Questions and Answers on a Minibinder for Biotin Carboxylase

The target is biotin carboxylase from Micrococcales, possibly a single domain of it.
Target sequence: MSISQDDVHFTGHAIECRINAEDPSHNFFPSPGTIRSLDWPSGEGIRVDTGVEAGSVVSPYYDSLLAKLAVHAADRDAAIAATLAALEATHIEGVKTTVPVHLALLARPEFAEVSHHSKFIETAADLMGAK
Starting binder, a minibinder: GREVDRFLRLVREARGVDAYKELFKAIARSVDEGEISPDEVVRIMKAMYEVAKDASASRRYNAFLAINVMATVFEFAGKDDYARELRRLADELQ

The predicted pose of the binder on its target:
Amino acid sequence: MSISQDDVHFTGHAIECRINAEDPSHNFFPSPGTIRSLDWPSGEGIRVDTGVEAGSVVSPYYDSLLAKLAVHAADRDAAIAATLAALEATHIEGVKTTVPVHLALLARPEFAEVSHHSKFIETAADLMGAK
Amino acid sequence: GREVDRFLRLVREARGVDAYKELFKAIARSVDEGEISPDEVVRIMKAMYEVAKDASASRRYNAFLAINVMATVFEFAGKDDYARELRRLADELQ
């Protein structure tokens, strides 16, 4: 990828998941508290942008975003599989998160069966059908 | 104060999940920043309970969640007496 080119070309496919401190089983209400333990995934194509670590205190009223997980792979099917594996390797104790929602959504056959790939980068909001 | 009166008005207007989440966040922020006291939070949560107790199941559930998570905020802050009072209030909505 060229740094300075107006016609930047993306190769492969990327999926971005916003991992929030919210409780999916209770209307996605904020899940405040202290993060007791935290393991982010790592590996080829995996990027985690985060400002929290074990011991971090999660605020009930500011941005609930814990991390953006971005997974890049050669094609969409590979990106979905790699993102599922990365989410399964993500371990967060002490607060409820949206990790299980991303897992459930990406595992649905209808997302694997989409034959139109109009994007090279997908966000979790696009995959959940909400913005 | 004027913040308490504002929150009391917003409690009467809140209907959907998003309204309850935003109201919860605003109240939690205000008590954390010292704009309202823990006693004033309890007053606001009691008003939320009163509006919700005879309302739709959805409105009761959202009020329950807001009050119950506020109790968690107080537990985190070491304000256990306030937290227990809010837990009792939330339990009345179940």
Every structure here is a computer model, and every verdict on binding comes from how a structure prediction model rates the interface, not from a lab measurement.

Step 1. Asp32 sits on the binder's helix 2, where it hydrogen-bonds to the target's Tyr61 and packs against it. The change is D32F, which swaps a small charged side chain for a large aromatic one. Real talk, is D32F bad news for binding? Prediction: No, it's neutral news; the variant comes out about level with the starting design, which stays the working design. In the model, Phe32 still packs on the target's Tyr61 but has no hydrogen bond to it. The likely reason is a trade: ring-against-ring contact makes up for the lost polar one. Nearby, the binder's Arg29 picks up a hydrogen bond to the backbone of Tyr61, while Arg29 and Lys25 both stop packing on that residue.

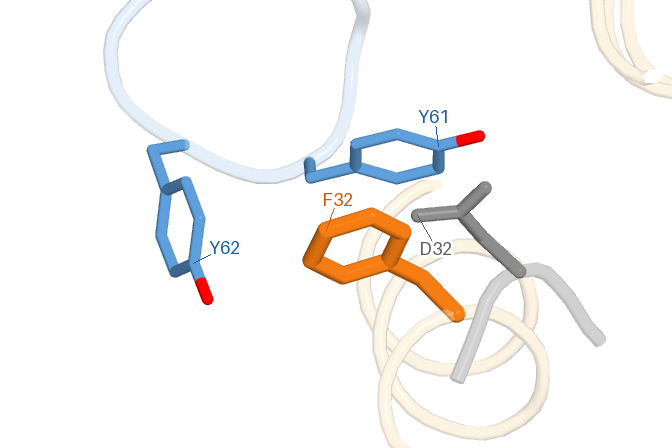
Close-up of D32F, with the old side chain in gray, the new one in orange and the target's Tyr61 and Tyr62 in blue. The close-ups each come from a single predicted structure, whose polar contacts are dashed; a bond that most other predictions lack is treated as absent in the text.

Step 2. Two changes arrive together. D32N replaces the same Asp32, with its hydrogen bond and packing on the target's Tyr61, by its uncharged relative. A66V enlarges Ala66 on helix 4, which packs on the target's Phe29. Will the target be bound less tightly after D32N and A66V? Prediction: Yes, less tightly, so the working design is unchanged. Oddly, both new side chains keep the old contacts: Asn32 still bonds to and packs on Tyr61, and Val66 still packs on Phe29. The losses are next door, where the binder's Lys25 leaves Tyr61, Val69 leaves Phe29, and Phe76 moves from Val57 to Pro32. The extra bulk of valine may disturb its neighbors, but the pair can't be separated.

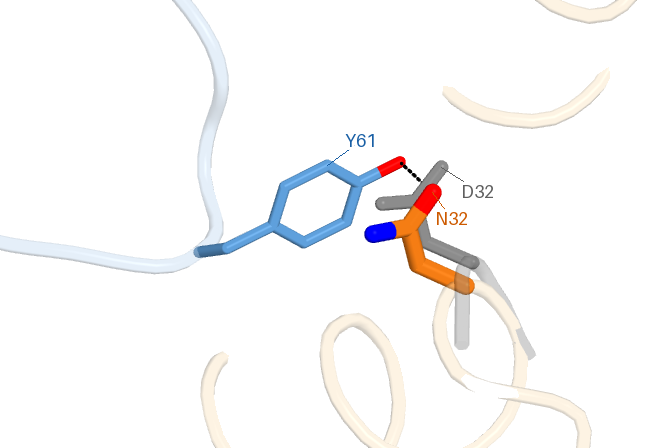
Close-up of D32N beside the target's Tyr61.

Step 3. K25L and N62H are made together. Lys25, on helix 2, packs on the target's Pro30 and Tyr61; Asn62, on helix 4, hydrogen-bonds to the target's Asn27. Would the K25L, N62H variant bind the target weaker than the working design, or stronger? Prediction: Weaker, most likely, and by a wide margin; the working design stands. The model no longer places this binder reliably, so there are no new contacts to read. One possible reason is that leucine gives up lysine's charge at a site that also offers polar partners, but histidine at 62 could be equally to blame.

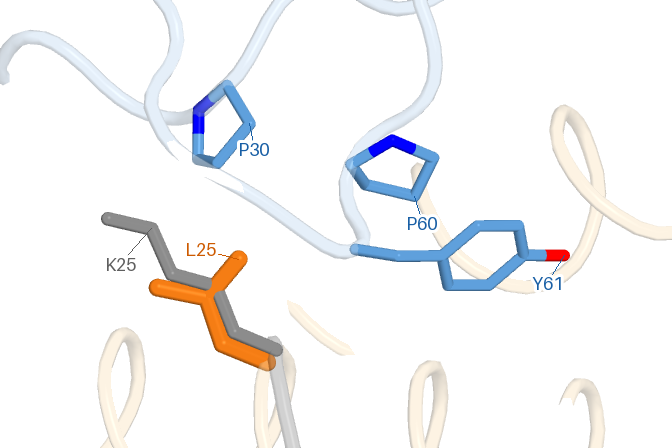
Close-up of K25L near the target's Pro30, Pro60 and Tyr61.

Step 4. Phe24 lies on helix 2 and packs on two target prolines, Pro30 and Pro60. The single change is F24E, an acid in place of an aromatic ring. Tell me whether F24E affects how the binder binds the target. Prediction: It seems to: binding weakens drastically, and the change is dropped. The modelled complex loses its dependable arrangement. Because this change stands alone, the loss can be laid at position 24. A charged side chain probably fits poorly where a greasy ring had been resting on prolines.

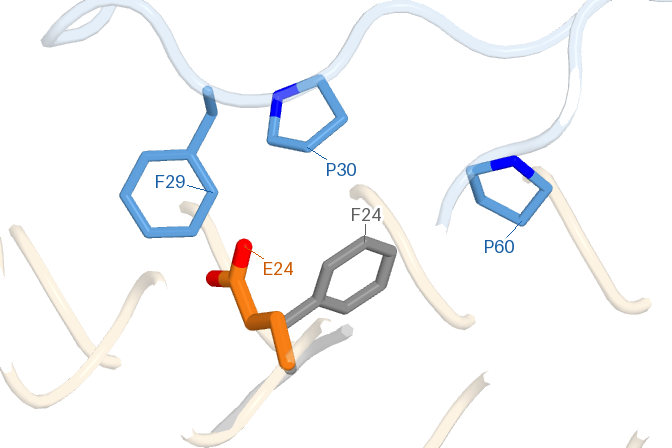
Close-up of F24E, laid onto the earlier design's pose, with the target's Phe29, Pro30 and Pro60.

Step 5. Y61F and L65V both fall on helix 4. The binder's own Tyr61 only grazes the target's Ser25, His26 and Asn27, while Leu65 packs on His26, Asn27 and Phe29. Real talk, are Y61F and L65V bad news for binding? Prediction: No, good news: binding rises, and this variant becomes the working design. Phe61 now packs properly on the target's His26 and Asn27, and Val65 keeps His26 and Phe29 while giving up Asn27. Perhaps the smaller valine leaves room for the phenylalanine to settle, though the two changes were never tried apart. The binder's Ala28 also loses its contact with the target's Tyr61.

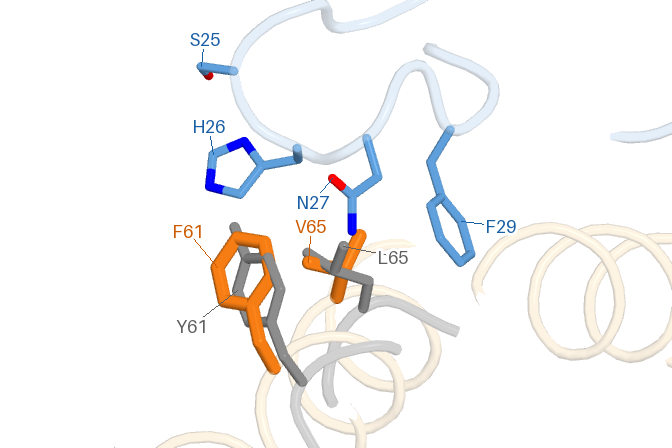
Close-up of Y61F and L65V around the target's Ser25, His26, Asn27 and Phe29.

Step 6. F24Q returns to Phe24, still packed on the target's Pro30 and Pro60, and comes with A66F, which puts a large ring where Ala66 packs on Phe29. Will the target be bound less tightly after F24Q and A66F? Prediction: Yes, far less tightly; the working design keeps Phe24 and Ala66. Again the model settles on no trustworthy placement. Glutamine is polar though uncharged, so the result agrees with step 4 in suggesting that position 24 wants a greasy side chain. The bulky Phe66 may share the blame.

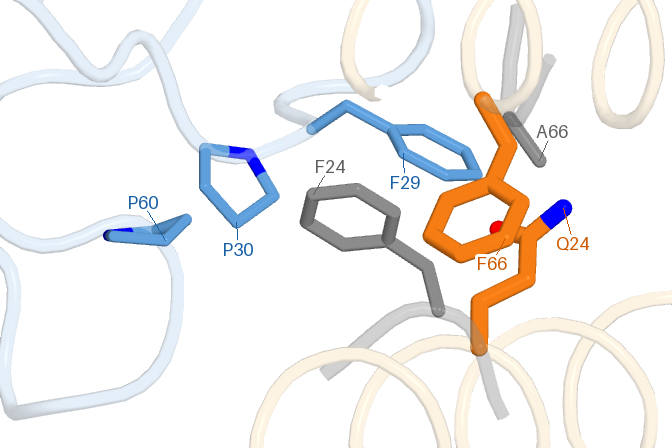
Close-up of F24Q and A66F, laid onto the earlier design's pose, with the target's Phe29, Pro30 and Pro60.

Step 7. N68D, on helix 4, and Y82R, on helix 5, are made together. Neither Asn68 nor Tyr82 has a lasting contact with the target. Would the N68D, Y82R variant bind the target weaker than the working design, or stronger? Prediction: Weaker, most likely, and much weaker, so neither change is kept. The new Asp68 and Arg82 don't touch the target either, and no other contact shifts. The contacts simply don't explain this result.

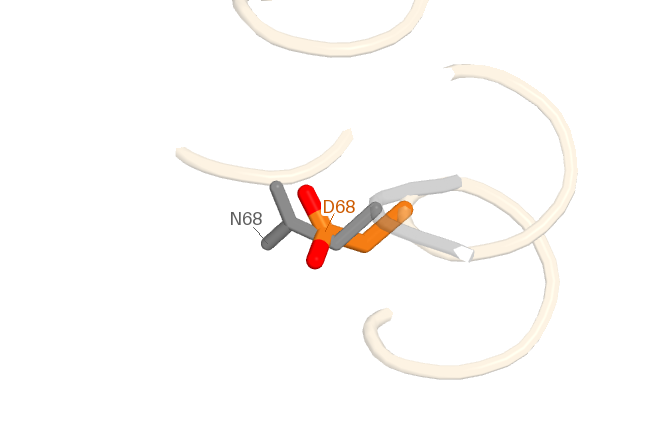
Close-up of N68D, where no target residue is close enough to be drawn.

Step 8. F7L, on helix 1, is paired with R88K, on helix 5. Both old residues sit away from the target. Tell me whether F7L and R88K affect how the binder binds the target. Prediction: They seem to: binding weakens greatly, and the working design holds its place. Leu7 and Lys88 stay clear of the target as well. Elsewhere, the binder's Lys21 gains packing on Phe28 and Arg29 on Tyr62, while Lys25 loses Pro30. That exchange doesn't account for so large a drop.

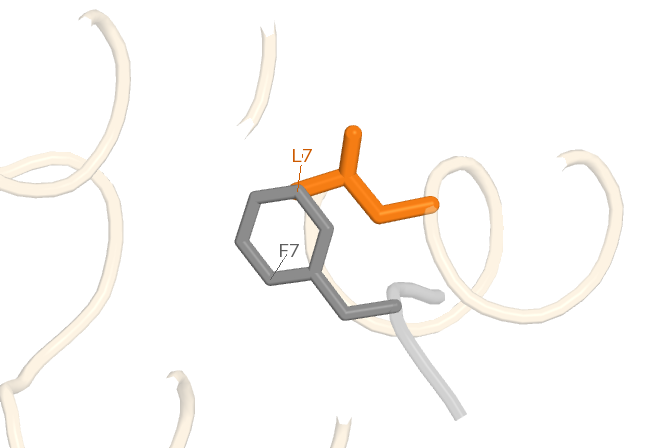
Close-up of F7L, where no target residue is close enough to be drawn.

Step 9. Y20F and E33S both alter helix 2. Tyr20 brushes the target's Phe29, and Glu33 brushes the target's Tyr62. Real talk, are Y20F and E33S bad news for binding? Prediction: Yes, binding suffers badly, and both changes are set aside. The binder's placement becomes uncertain in the model. Each change removes polar character, from a tyrosine hydroxyl and from a charged acid, but such light contacts offer little explanation, and the pair can't be split.

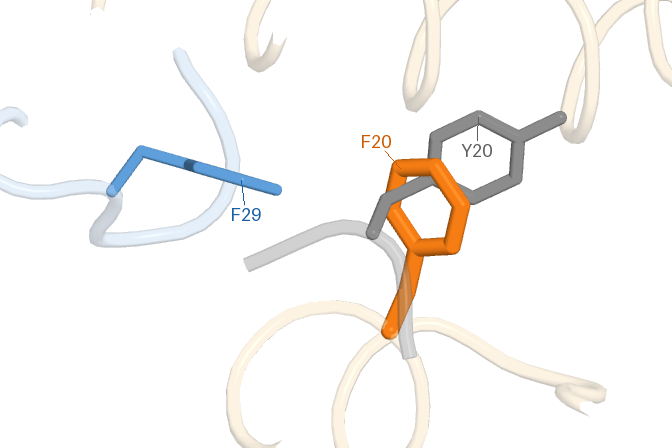
Close-up of Y20F near the target's Phe29.

Step 10. K21F replaces Lys21 on helix 2, which packs on the target's Phe29. G34E puts an acid at Gly34, a loop position that doesn't touch the target. Will the target be bound less tightly after K21F and G34E? Prediction: Yes, far less tightly; the working design continues as before. No reliable arrangement survives. Phenylalanine can't replace lysine's charge or its capacity for side-chain hydrogen bonds, which may matter here. Equally, glycine is often used in loops for its flexibility, so G34E could be the culprit.

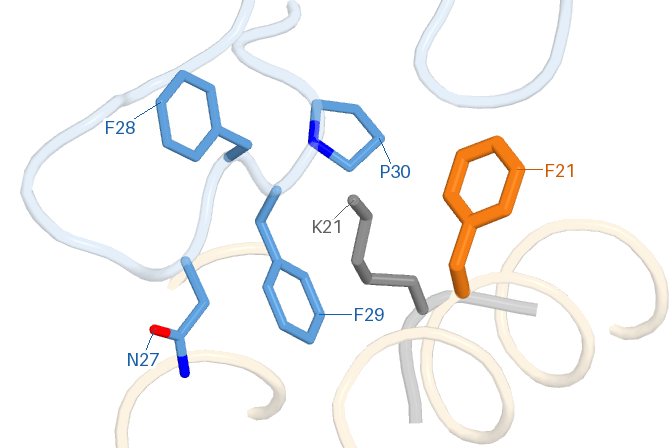
Close-up of K21F, laid onto the earlier design's pose, with the target's Asn27, Phe28, Phe29 and Pro30.

Step 11. Ala52 is on helix 3, out of reach of the target. The lone change is A52G. Would the A52G variant bind the target weaker than the working design, or stronger? Prediction: Weaker, most likely, by a large margin, so Ala52 stays. The model loses confidence in how the binder sits. With no contact to lose, the cause is probably indirect: glycine tends to loosen a helix, and a less stable binder may present its surface less well.

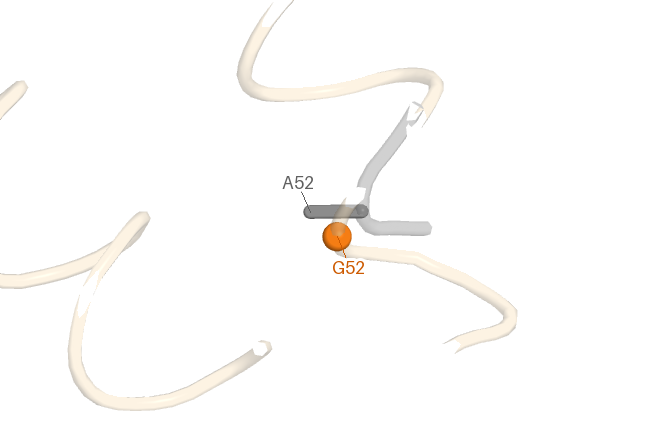
Close-up of A52G, where no target residue is close enough to be drawn.

Step 12. Val17, on helix 2, packs on the target's Asn27. The only change is V17T, close in size but with a hydroxyl. Tell me whether V17T affects how the binder binds the target. Prediction: It seems to: binding improves, and Thr17 joins the working design. The new side chain packs on Asn27 just as valine did. A somewhat polar residue may simply be better company for a polar asparagine.

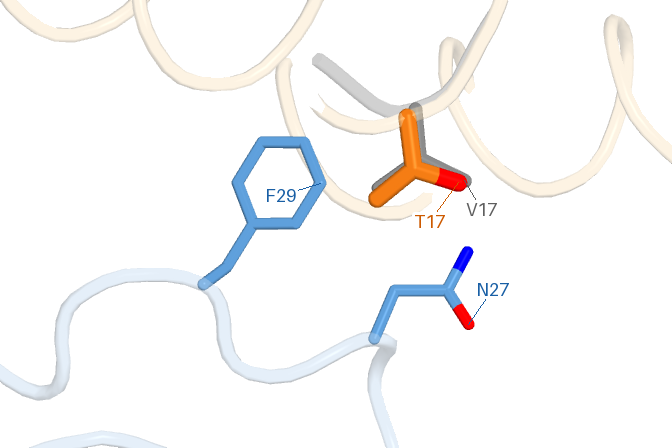
Close-up of V17T near the target's Asn27 and Phe29.

Step 13. K25G and A28D change two helix 2 residues. Lys25 packs on the target's Pro30 and Tyr61, and Ala28 on Pro60. Real talk, are K25G and A28D bad news for binding? Prediction: Yes, binding suffers severely, and the working design is untouched. The expected placement falls apart. Glycine has no side chain to cover Pro30 and Tyr61, and aspartate brings charge to a proline; either could be responsible, or both.

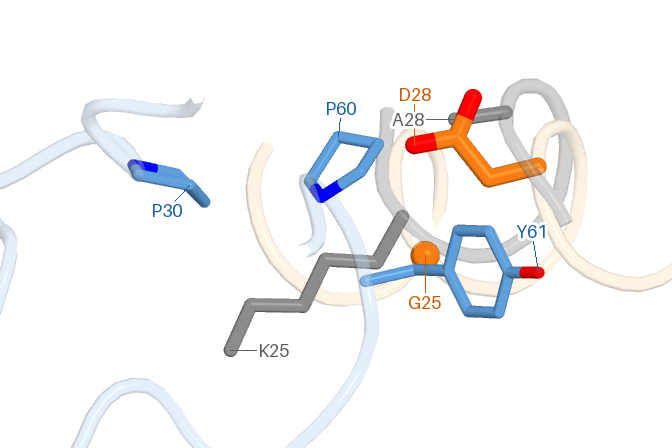
Close-up of K25G and A28D, laid onto the earlier design's pose, with the target's Pro30, Pro60 and Tyr61.

Step 14. E40D shortens an acid on helix 3 that doesn't meet the target. F76M replaces Phe76 on helix 4, which packs on the target's Pro32 and Gly33. Will the target be bound less tightly after E40D and F76M? Prediction: No, more tightly, and the variant becomes the working design. Met76 packs on the same Pro32 and Gly33, while the binder's Phe24 loses a contact with Phe29. Methionine is greasy and flexible, so it may fit this spot well, but E40D could also have helped.

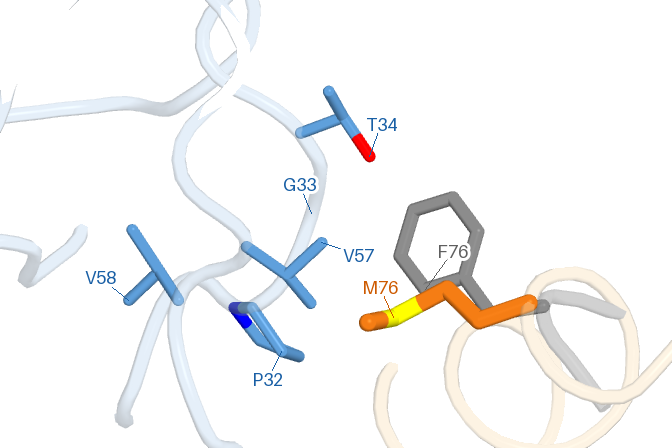
Close-up of F76M near the target's Pro32, Gly33 and Val57.

Step 15. D39E lengthens an acid on helix 3 with no target contact. V65Y puts a large aromatic at Val65, which packs on the target's His26 and Phe29. Would the D39E, V65Y variant bind the target weaker than the working design, or stronger? Prediction: Weaker, most likely, and far weaker, so Val65 remains. Tyr65 actually reaches more of the target, packing on His26, Asn27 and Phe29, and Lys21 gains a hydrogen bond to the backbone of Asn27. But the binder's Phe61 loses both His26 and Asn27, and Lys25 loses Tyr61. Tyrosine's bulk probably crowds Phe61 out, though D39E can't be ruled out.

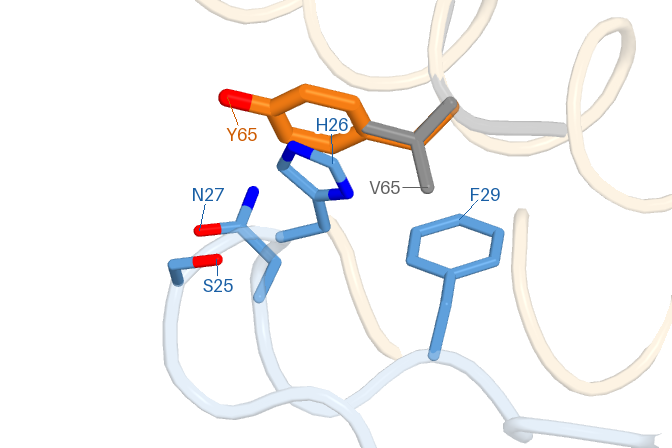
Close-up of V65Y around the target's Ser25, His26, Asn27 and Phe29.

Step 16. R29Y replaces Arg29 on helix 2, which packs on the target's Tyr61. A66S gives Ala66, packed on Phe29, a small hydroxyl. Tell me whether R29Y and A66S affect how the binder binds the target. Prediction: They don't appear to; the variant ranks about level, and the working design stays as it is. Tyr29 still packs on the target's Tyr61, while Ser66 only skims Phe29. An aromatic ring seems able to stand in for arginine against another ring.

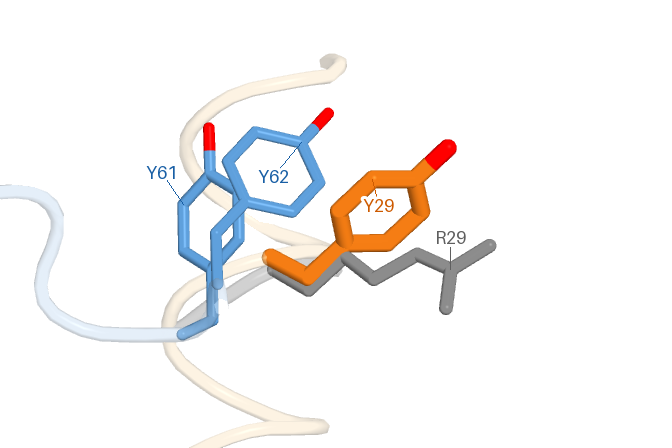
Close-up of R29Y near the target's Tyr61 and Tyr62.

The best design overall is the one reached at step 14, carrying V17T, E40D, Y61F, L65V and F76M. It is predicted to bind far better than the starting design.
Final binder: GREVDRFLRLVREARGTDAYKELFKAIARSVDEGEISPDDVVRIMKAMYEVAKDASASRRFNAFVAINVMATVFEMAGKDDYARELRRLADELQ

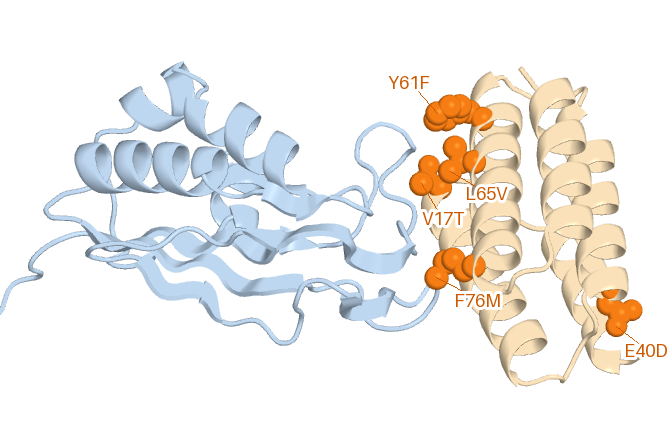
The whole final complex, with the target in pale blue, the binder in pale orange, and the side chains that differ from the start as orange spheres.

What does this target want from a binder? The predictions favor two helices, 2 and 4, laid over the target's loops at residues 25 to 32 and 60 to 61. The clearest need is a greasy aromatic at 24, resting on Pro30 and Pro60; glutamate alone ruins it, and glutamine fails in company. Lys21 and Lys25 are best kept, since every variant that replaced either fell far behind, though always with a second change. In the final model, Lys21 also hydrogen-bonds to the backbone of Phe28.

Around the target's His26 and Asn27, the predictions favor threonine at 17, phenylalanine at 61 and a compact valine at 65, with Asn62 bonding to Asn27. At 76, a greasy side chain suits Pro32 and Gly33, and methionine appears in the better design. Facing the target's Tyr61, positions 29 and 32 look more tolerant, as aromatics there cost nothing noticeable. Position 66 seems to prefer something small, though its larger variants were only tried alongside other changes.

What is best avoided is charge against the prolines, bulk that pushes neighbors aside, and careless edits far from the target. A52G shows that a residue with no contact can still matter a great deal to the predicted complex.